Researcher: The target is a dirigent protein from Oryza: MARGLAVMSVLLFVLATTTKADMEGRSRPNALGNSLVPTHLHFYFHDKVTSPSPSAVRVVNPPNNTSLTFLGMVVVMDDPLTERPDPASKLVGHAQGMYVSSDQARIGFLQAMNIVLTAGSYNGSVVIVLGSNHISDIIHEMPILGGTGHFRFARGYAQARTYFLDPNGLDAIVEYNVYVFH

The starting nanobody, numbered sequentially along its chain, is: QVQLVESGGGSVQAGGSLRLSCAASGQVGGILAIGWFRQAPGKEREGVAALILMHGKGYYADSVKGRFTVSLDNAKNTVYLQMNSLKPEDTALYYCAANKNGRLGPYKPEDYDYWGQGTQVTVSA

Modelled complex:
């Protein structure tokens, strides 16, 4: 009987403390910089592969194998991020990193990139994405493993959705919704 | 060196279906697109459909949209052309072709580096 009451009291304190800190943390970062209400970043990612001025460059060709999945291909990118799908719209950052073909059965990439923000309240901060991206998926979800500046100790997830595929090339525009808990 | 082998051609009545296969072998790594072309007697070779591999998406000539579908089986290194609602005007020698050179005109024969021998499709009225 006494042990049961003690356990109930500890659980109630934990829930009450978490609820109070959560409400206060939503308006201000705590000491660890984490919030239970995510910051929502929204932008359009422009992968320019076959354009005359490419932003993404294949640096390793798929090896001499029999796979049509591009297994072993490495692409390095510095892709502009814009506020709207129009490439002439406001530049809000850059996605800098690589995507690596790493699936034998279908076309899928290990995508590792720094989302470098260059406009707005988070200018100069970085969000780090490392995840699996399969082109056949409607929504490509990848985790956020950290960040710098305003996003130190950040966690969260990114959801990518193809907006446009150039029918005469490899160029793509991808809509990102990024949810950062920091 | 890339080798392409078509199969699945034959004779069928109008309104019928056929599935063509394009089996790729050799140095297939880095192929950007697999295209399907056809040539009827006395006609120019024309683009029918293409699969741009990095898009995971098929592209189709207007004359076949809604009737033909391209797909990929990575386990067999094979691209399929599913042809439904066939018409007599679909009668032709069908070729698959592969693009590794980076020029991506999906319907332009000059943008394809490797070609199969062809498979005949005949559609009776």
């Amino acid at each position: 009987m006494a042990r049961g009451l003690a356990v109930m009291s500890v659980l109630l304190f934990v829930l009450a403390t978490t609820t109070k800190a959560d409400m206060e943390g939503r308006s201000r970062p705590n000491a660890l910089g984490n919030s239970l209400v995510p910051t929502h970043l929204h932008f359009y990612f422009h992968d320019k592969v076959t354009s005359p001025s490419p932003s993404a460059v294949r640096v390793v060709n798929p090896p001499n194998n029999t796979s049509l999945t591009f297994l072993g291909m490495v692409v390095v990118m510095d892709d502009p991020l814009t506020e709207r799908p129009d490439p002439a719209s406001k530049l809000v950052g850059h996605a800098q990193g690589m995507y690596v073909s790493s699936d034998q059965a279908r076309i899928g990439f290990l995508q590792a990139m720094n989302i470098v923000l260059t406009a707005g309240s988070y200018n100069g901060s970085v969000v780090i994405v490392l995840g699996s991206n399969h082109i056949s998926d409607i929504i490509h979800e990848m985790p956020i493993l950290g960040g710098t500046g305003h996003f130190r100790f950040a966690r969260g997830y990114a959801q990518a959705r193809t907006y446009f595929l150039d029918p005469n090339g490899l160029d793509a525009i991808v809509e990102y919704n990024v949810y950062v808990f920091h | 060196q890339v080798q392409l082998v078509e199969s699945g051609g034959g004779s069928v009545q109008a309104g019928g279906s056929l599935r063509l296969s394009c089996a790729a072998s050799g140095q297939v790594g880095g192929i950007l697109a697999i295209g399907w072309f056809r040539q009827a007697p006395g006609k120019e070779r024309e683009g029918v459909a293409a699969l741009i591999l990095m898009h995971g998406k098929g592209y189709y000539a207007d004359s076949v949209k809604g009737r033909f579908t391209v797909s990929l089986d990575n386990a067999k290194n094979t691209v399929y052309l599913q042809m439904n609602s066939l018409k007599p005007e679909d009668t032709a020698l069908y070729y698959c072709a592969a693009n590794k050179n980076g020029r991506l005109g999906p319907y332009k024969p000059e943008d394809y580096d490797y070609w199969g021998q062809g498979t005949q499709v005949t559609v009776s009225a």

Modeller: All structures and binding effects here are predictions, not measurements, and may be mistaken.

Researcher: What does M to I at position 54, in the binder's CDR2, do?

Modeller: It is predicted to bind worse. Both side chains meet the target's F70, M73, F109 and L170, so the contacts don't explain the loss. Flexible methionine may fit this hydrophobic patch better than branched isoleucine.

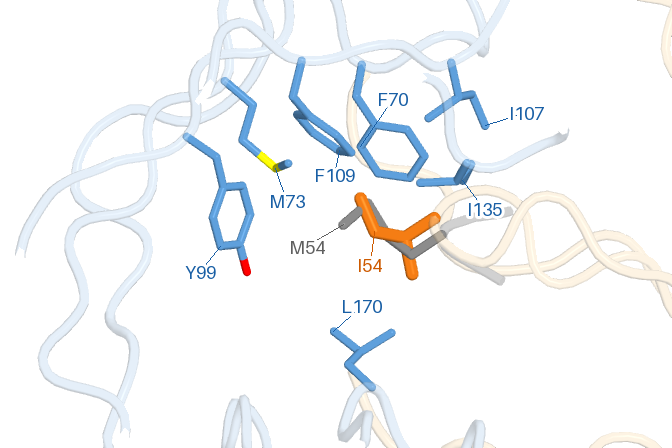
M to I at position 54 near target F70, M73, F109 and L170, with the old side chain gray, the new one orange and target residues blue. Dashes in these pictures mark polar contacts in a single prediction; the text follows the consensus of the predictions, so the two can differ.

Researcher: And G to L at position 29, in CDR1?

Modeller: That gives a large predicted loss. The glycine only brushes the target's loop at P62, P63, N65 and S67. With leucine the binder cannot be placed reliably, perhaps because there is little room there.

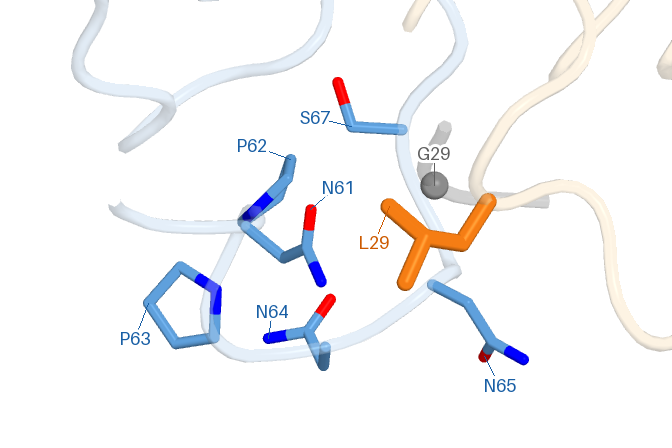
G to L at position 29, beside target P62, P63, N65 and S67.

Researcher: What about G to S at position 29?

Modeller: The modelled interface deteriorates, though less than with leucine, and the binding arrangement is again uncertain. Even a small side chain may crowd that loop or restrict a backbone shape that glycine allows.

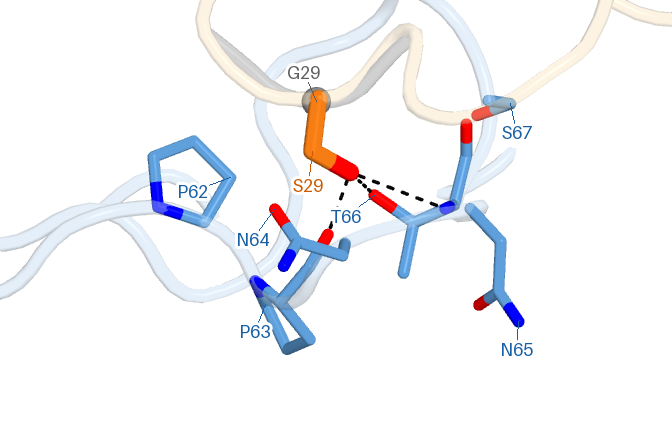
G to S at position 29, with target P62 through S67.

Researcher: Next door, how does G to Q at position 30 fare?

Modeller: It brings a predicted gain. Glycine only grazes the target's P62 and F70, whereas glutamine rests against N61 and P62 and hydrogen-bonds to N64. Its long arm and amide tip seem to suit this asparagine-rich loop. The candidate becomes the template, our best design so far.

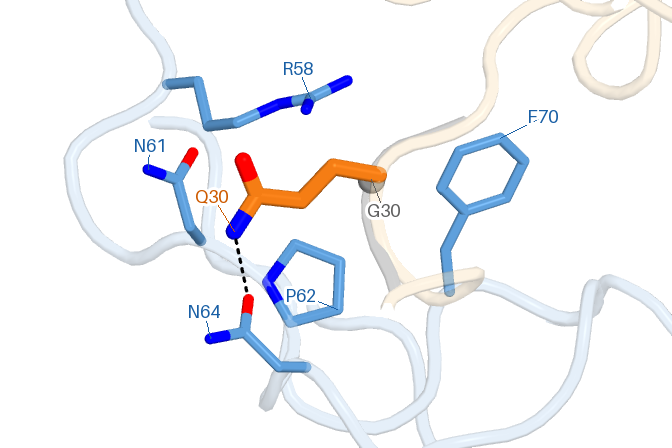
G to Q at position 30, near target N61, P62 and N64.

Researcher: Suppose that template gets V to I at position 28 and G to S at position 29.

Modeller: We expect a weaker binder. In the template, V28 touches the target's L68, and V28 and G29 both form backbone hydrogen bonds with its N64. Those bonds disappear, as does the one from binder N74 to the target's A105 backbone. I28 meets target T66, S67 and L68, while S29 touches P62 and bonds to the P63 backbone. Serine is suspect from its earlier result, but this pair doesn't separate the effects.

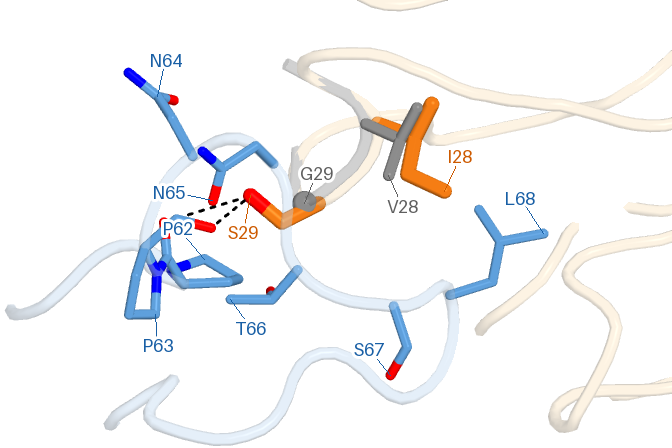
V to I at position 28 and G to S at position 29, along target P62 through L68.

Researcher: With Q30 present, what about M to I at position 54?

Modeller: The result is a predicted loss. Isoleucine keeps the target's F70, F109 and L170 but gives up M73, consistent with its shorter reach.

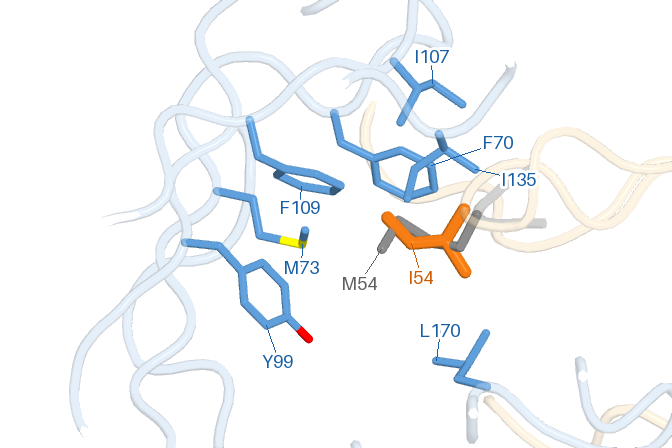
M to I at position 54, among target F70, M73, F109 and L170.

Researcher: How about G to F at position 29 with I to V at position 31?

Modeller: This candidate is predicted to bind far worse. In the template, G29 bonds to the target's N64 backbone and I31 leans on its L68; the candidate has no dependable placement. The bulky ring is a plausible cause, although shortening I31 could contribute.

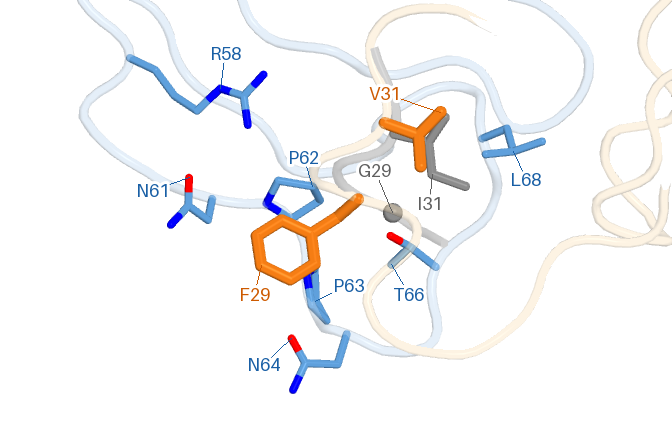
G to F at position 29 and I to V at position 31, near target P62, N64 and L68.

Researcher: What happens with L to E at position 32, also in CDR1?

Modeller: The modelled interface improves. Leucine hardly reaches the target's R58 and F70, while glutamate forms a salt bridge with R58 and lies against F70. Pairing the charges apparently outweighs the loss of binder Q30's contact with target N61 and binder P106's with target P167. E32 joins Q30 in the template.

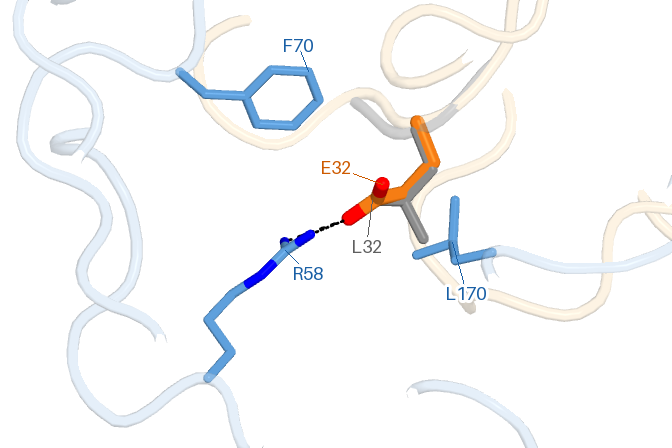
L to E at position 32, with target R58, F70 and L170.

Researcher: And Y to W at position 59, in CDR2, with R to K at position 103, in CDR3?

Modeller: Together they give a predicted loss. Tyrosine rests on the target's P167, a common pairing of aromatic ring and proline, but tryptophan finds no lasting contact. Neither residue at 103 steadily engages the target. Binder N74 switches its hydrogen bond from the target's A105 backbone to that of L68, while binder E32 and L104 lose target F70 and N168 respectively. The larger ring may fit poorly, but neither replacement is isolated.

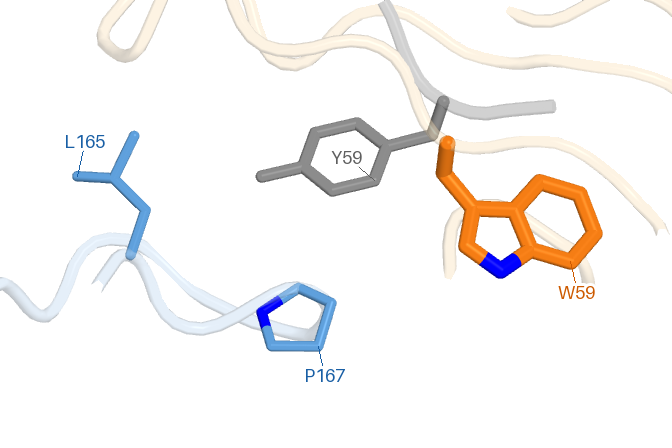
Y to W at position 59, near target L165 and P167.

Researcher: What does G to M at position 29 give?

Modeller: A much weaker binder is expected. Glycine's backbone bond with the target's N64 gives way to an unresolved binding arrangement. Even a flexible side chain seems hard to accommodate.

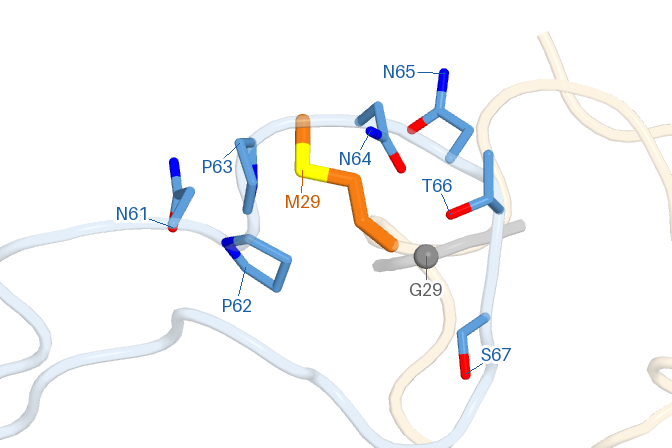
G to M at position 29, beside target N61 through S67.

Researcher: And G to I at position 29?

Modeller: The modelled interface deteriorates sharply, again with no trustworthy placement. Isoleucine branches close to the backbone and may obstruct the approach that lets glycine bond to the target's N64.

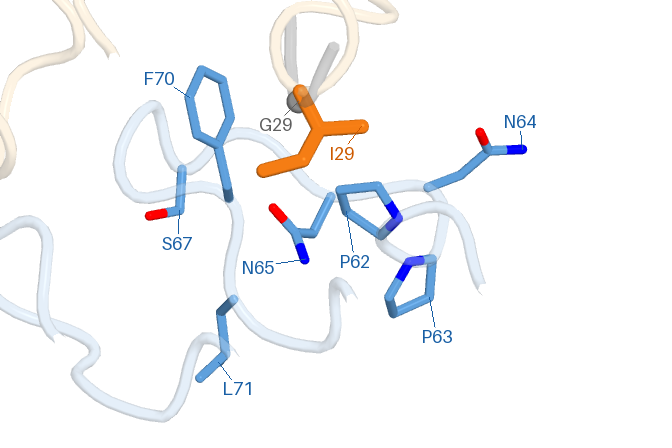
G to I at position 29, near target P62, P63, N64 and S67.

Researcher: What about Q to M at position 30 with G to D at position 102, in CDR3?

Modeller: The pair is predicted to bind worse. Methionine touches the target's N61 and P62 but lacks glutamine's hydrogen bonds to N64 and the P62 backbone. G102 has no persistent contact, and aspartate only skims target S51. Binder V28 and N77 gain contacts with target T66, and binder P106 with target P167. However, binder G29 loses its bond to target N64, and binder K57 and N74 lose target L165 and T69. The missing hydrogen bonds are a likely cause, though D102 may share the blame.

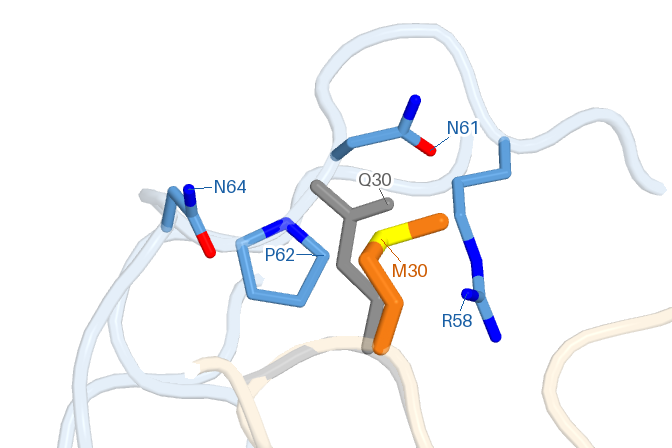
Q to M at position 30, with target N61, P62 and N64.

Researcher: How does V to I at position 28 do with L to I at position 104, in CDR3?

Modeller: This candidate is expected to be a stronger binder. Where V28 touches only the target's L68, I28 also meets S67 and makes a backbone hydrogen bond with N64. Either residue at 104 lies against target N168, G169 and L170. The visible change is at 28, but the credit belongs to the pair, and both enter the template.

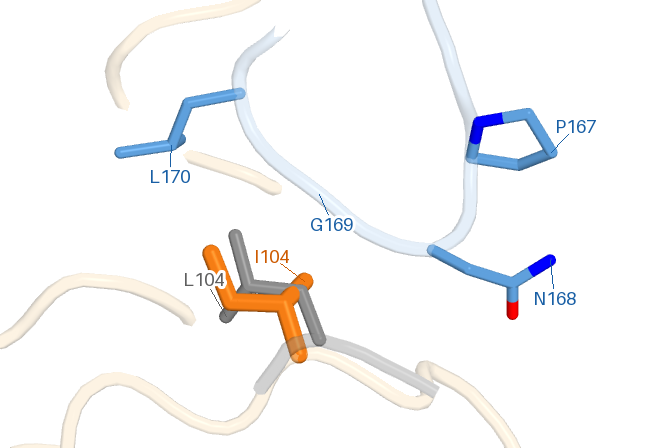
L to I at position 104, against target N168, G169 and L170.

Researcher: Now take L to I at position 53 with M to I at position 54, both in CDR2.

Modeller: There is a predicted loss. Position 53 keeps the target's F70 but lets go of L68, and position 54 keeps F70 and F109 but loses M73 and L170. Binder H55 also loses its hydrogen bond to the target's G169 backbone. Adjacent branched residues may cover this hydrophobic surface less well.

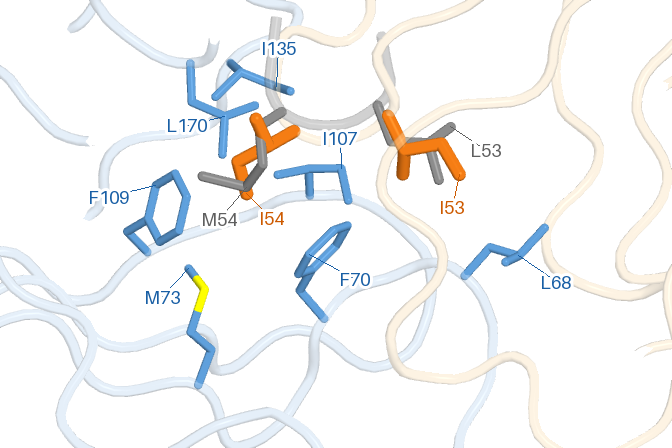
L to I at position 53 and M to I at position 54, near target L68, F70, M73, F109 and L170.

Researcher: And M to I at position 54 alone, on this template?

Modeller: It is predicted to bind worse. Isoleucine again misses the target's M73 and L170. Binder H55 and P106 pick up target L170 and N168, but H55 loses its bond to G169, and binder E32 and I104 lose target F70 and N168. Methionine is preferred on each template, suggesting that shape matters as well as hydrophobicity.

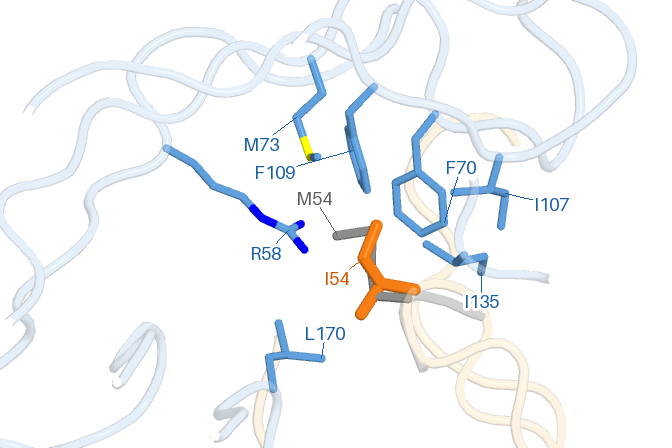
M to I at position 54, with target F70, M73, F109 and L170.

Researcher: What about H to F at position 55, in CDR2?

Modeller: The predicted loss is large. Histidine touches the target's L165 and hydrogen-bonds to its G169 backbone. Phenylalanine keeps L165 and adds L170, but its ring has no nitrogen to make that bond. Binder I104 also loses target G169. Extra hydrophobic contact seems a poor substitute for this polar anchor.

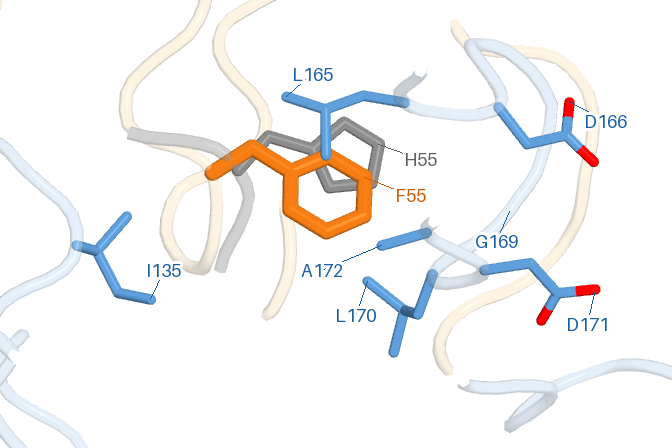
H to F at position 55, near target L165, G169 and L170.

Researcher: How does L to I at position 53 fare by itself?

Modeller: The modelled interface deteriorates. Both residues touch the target's L68 and F70, so the contacts offer no explanation. The shifted branch may simply fit less snugly.

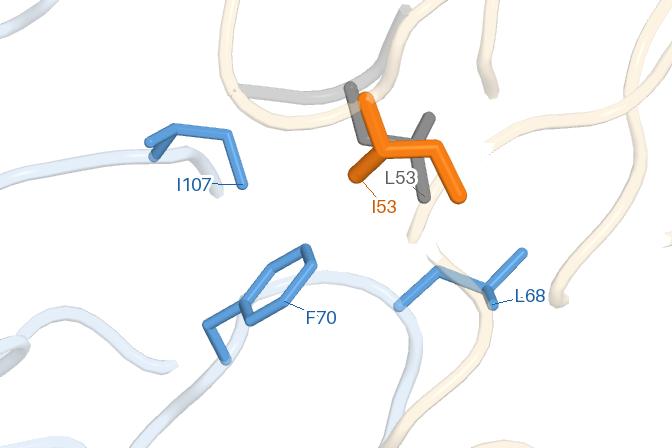
L to I at position 53, beside target L68 and F70.

Researcher: And E to L at position 32?

Modeller: A weaker binder is expected. The salt bridge to the target's R58 goes, and leucine makes only glancing contact with R58, F70 and L170, although binder P106 gains target N168. This reversal supports the value of a negative charge here, and E32 stays.

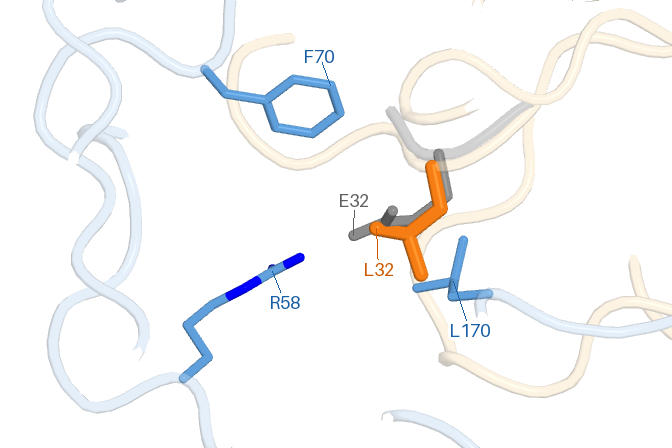
E to L at position 32, with target R58, F70 and L170.

Researcher: Which design comes out best overall?

Modeller: The template carrying I28, Q30, E32 and I104. It is predicted to bind far better than the starting nanobody, and its interface is modelled with confidence. Its sequence is: QVQLVESGGGSVQAGGSLRLSCAASGQIGQIEAIGWFRQAPGKEREGVAALILMHGKGYYADSVKGRFTVSLDNAKNTVYLQMNSLKPEDTALYYCAANKNGRIGPYKPEDYDYWGQGTQVTVSA

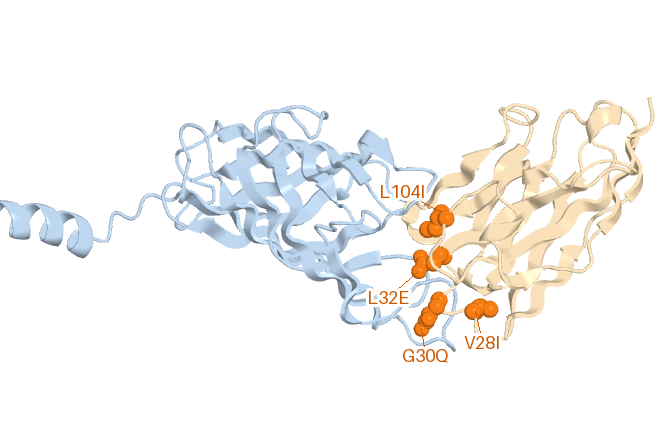
The final complex, with the target pale blue, the binder pale orange and side chains that differ from the start as orange spheres.

Researcher: So what does this target want from a binder?

Modeller: The predictions favor a CDR1 that runs close along the target's P62 to L68 loop. That means glycine at 29 for backbone hydrogen bonds, glutamine at 30 for polar contact, and hydrophobic residues at 28 and 31 against target L68. Glutamate at 32 answers the target's R58.

In CDR2 they favor leucine at 53 and methionine at 54 over the hydrophobic patch around target F70, and histidine at 55 bonding to the target's G169 backbone. Binder Y59 on target P167, I104 along target N168 to L170, and framework N74 and N77 near target L68 and T69 add support. I28 and I104 are favored only as a pair.

The predictions argue against any of the tested side chains at 29, especially large ones, against isoleucine at 53 or 54, and against trading the hydrogen bond at 55 or the salt bridge at 32 for a purely hydrophobic residue.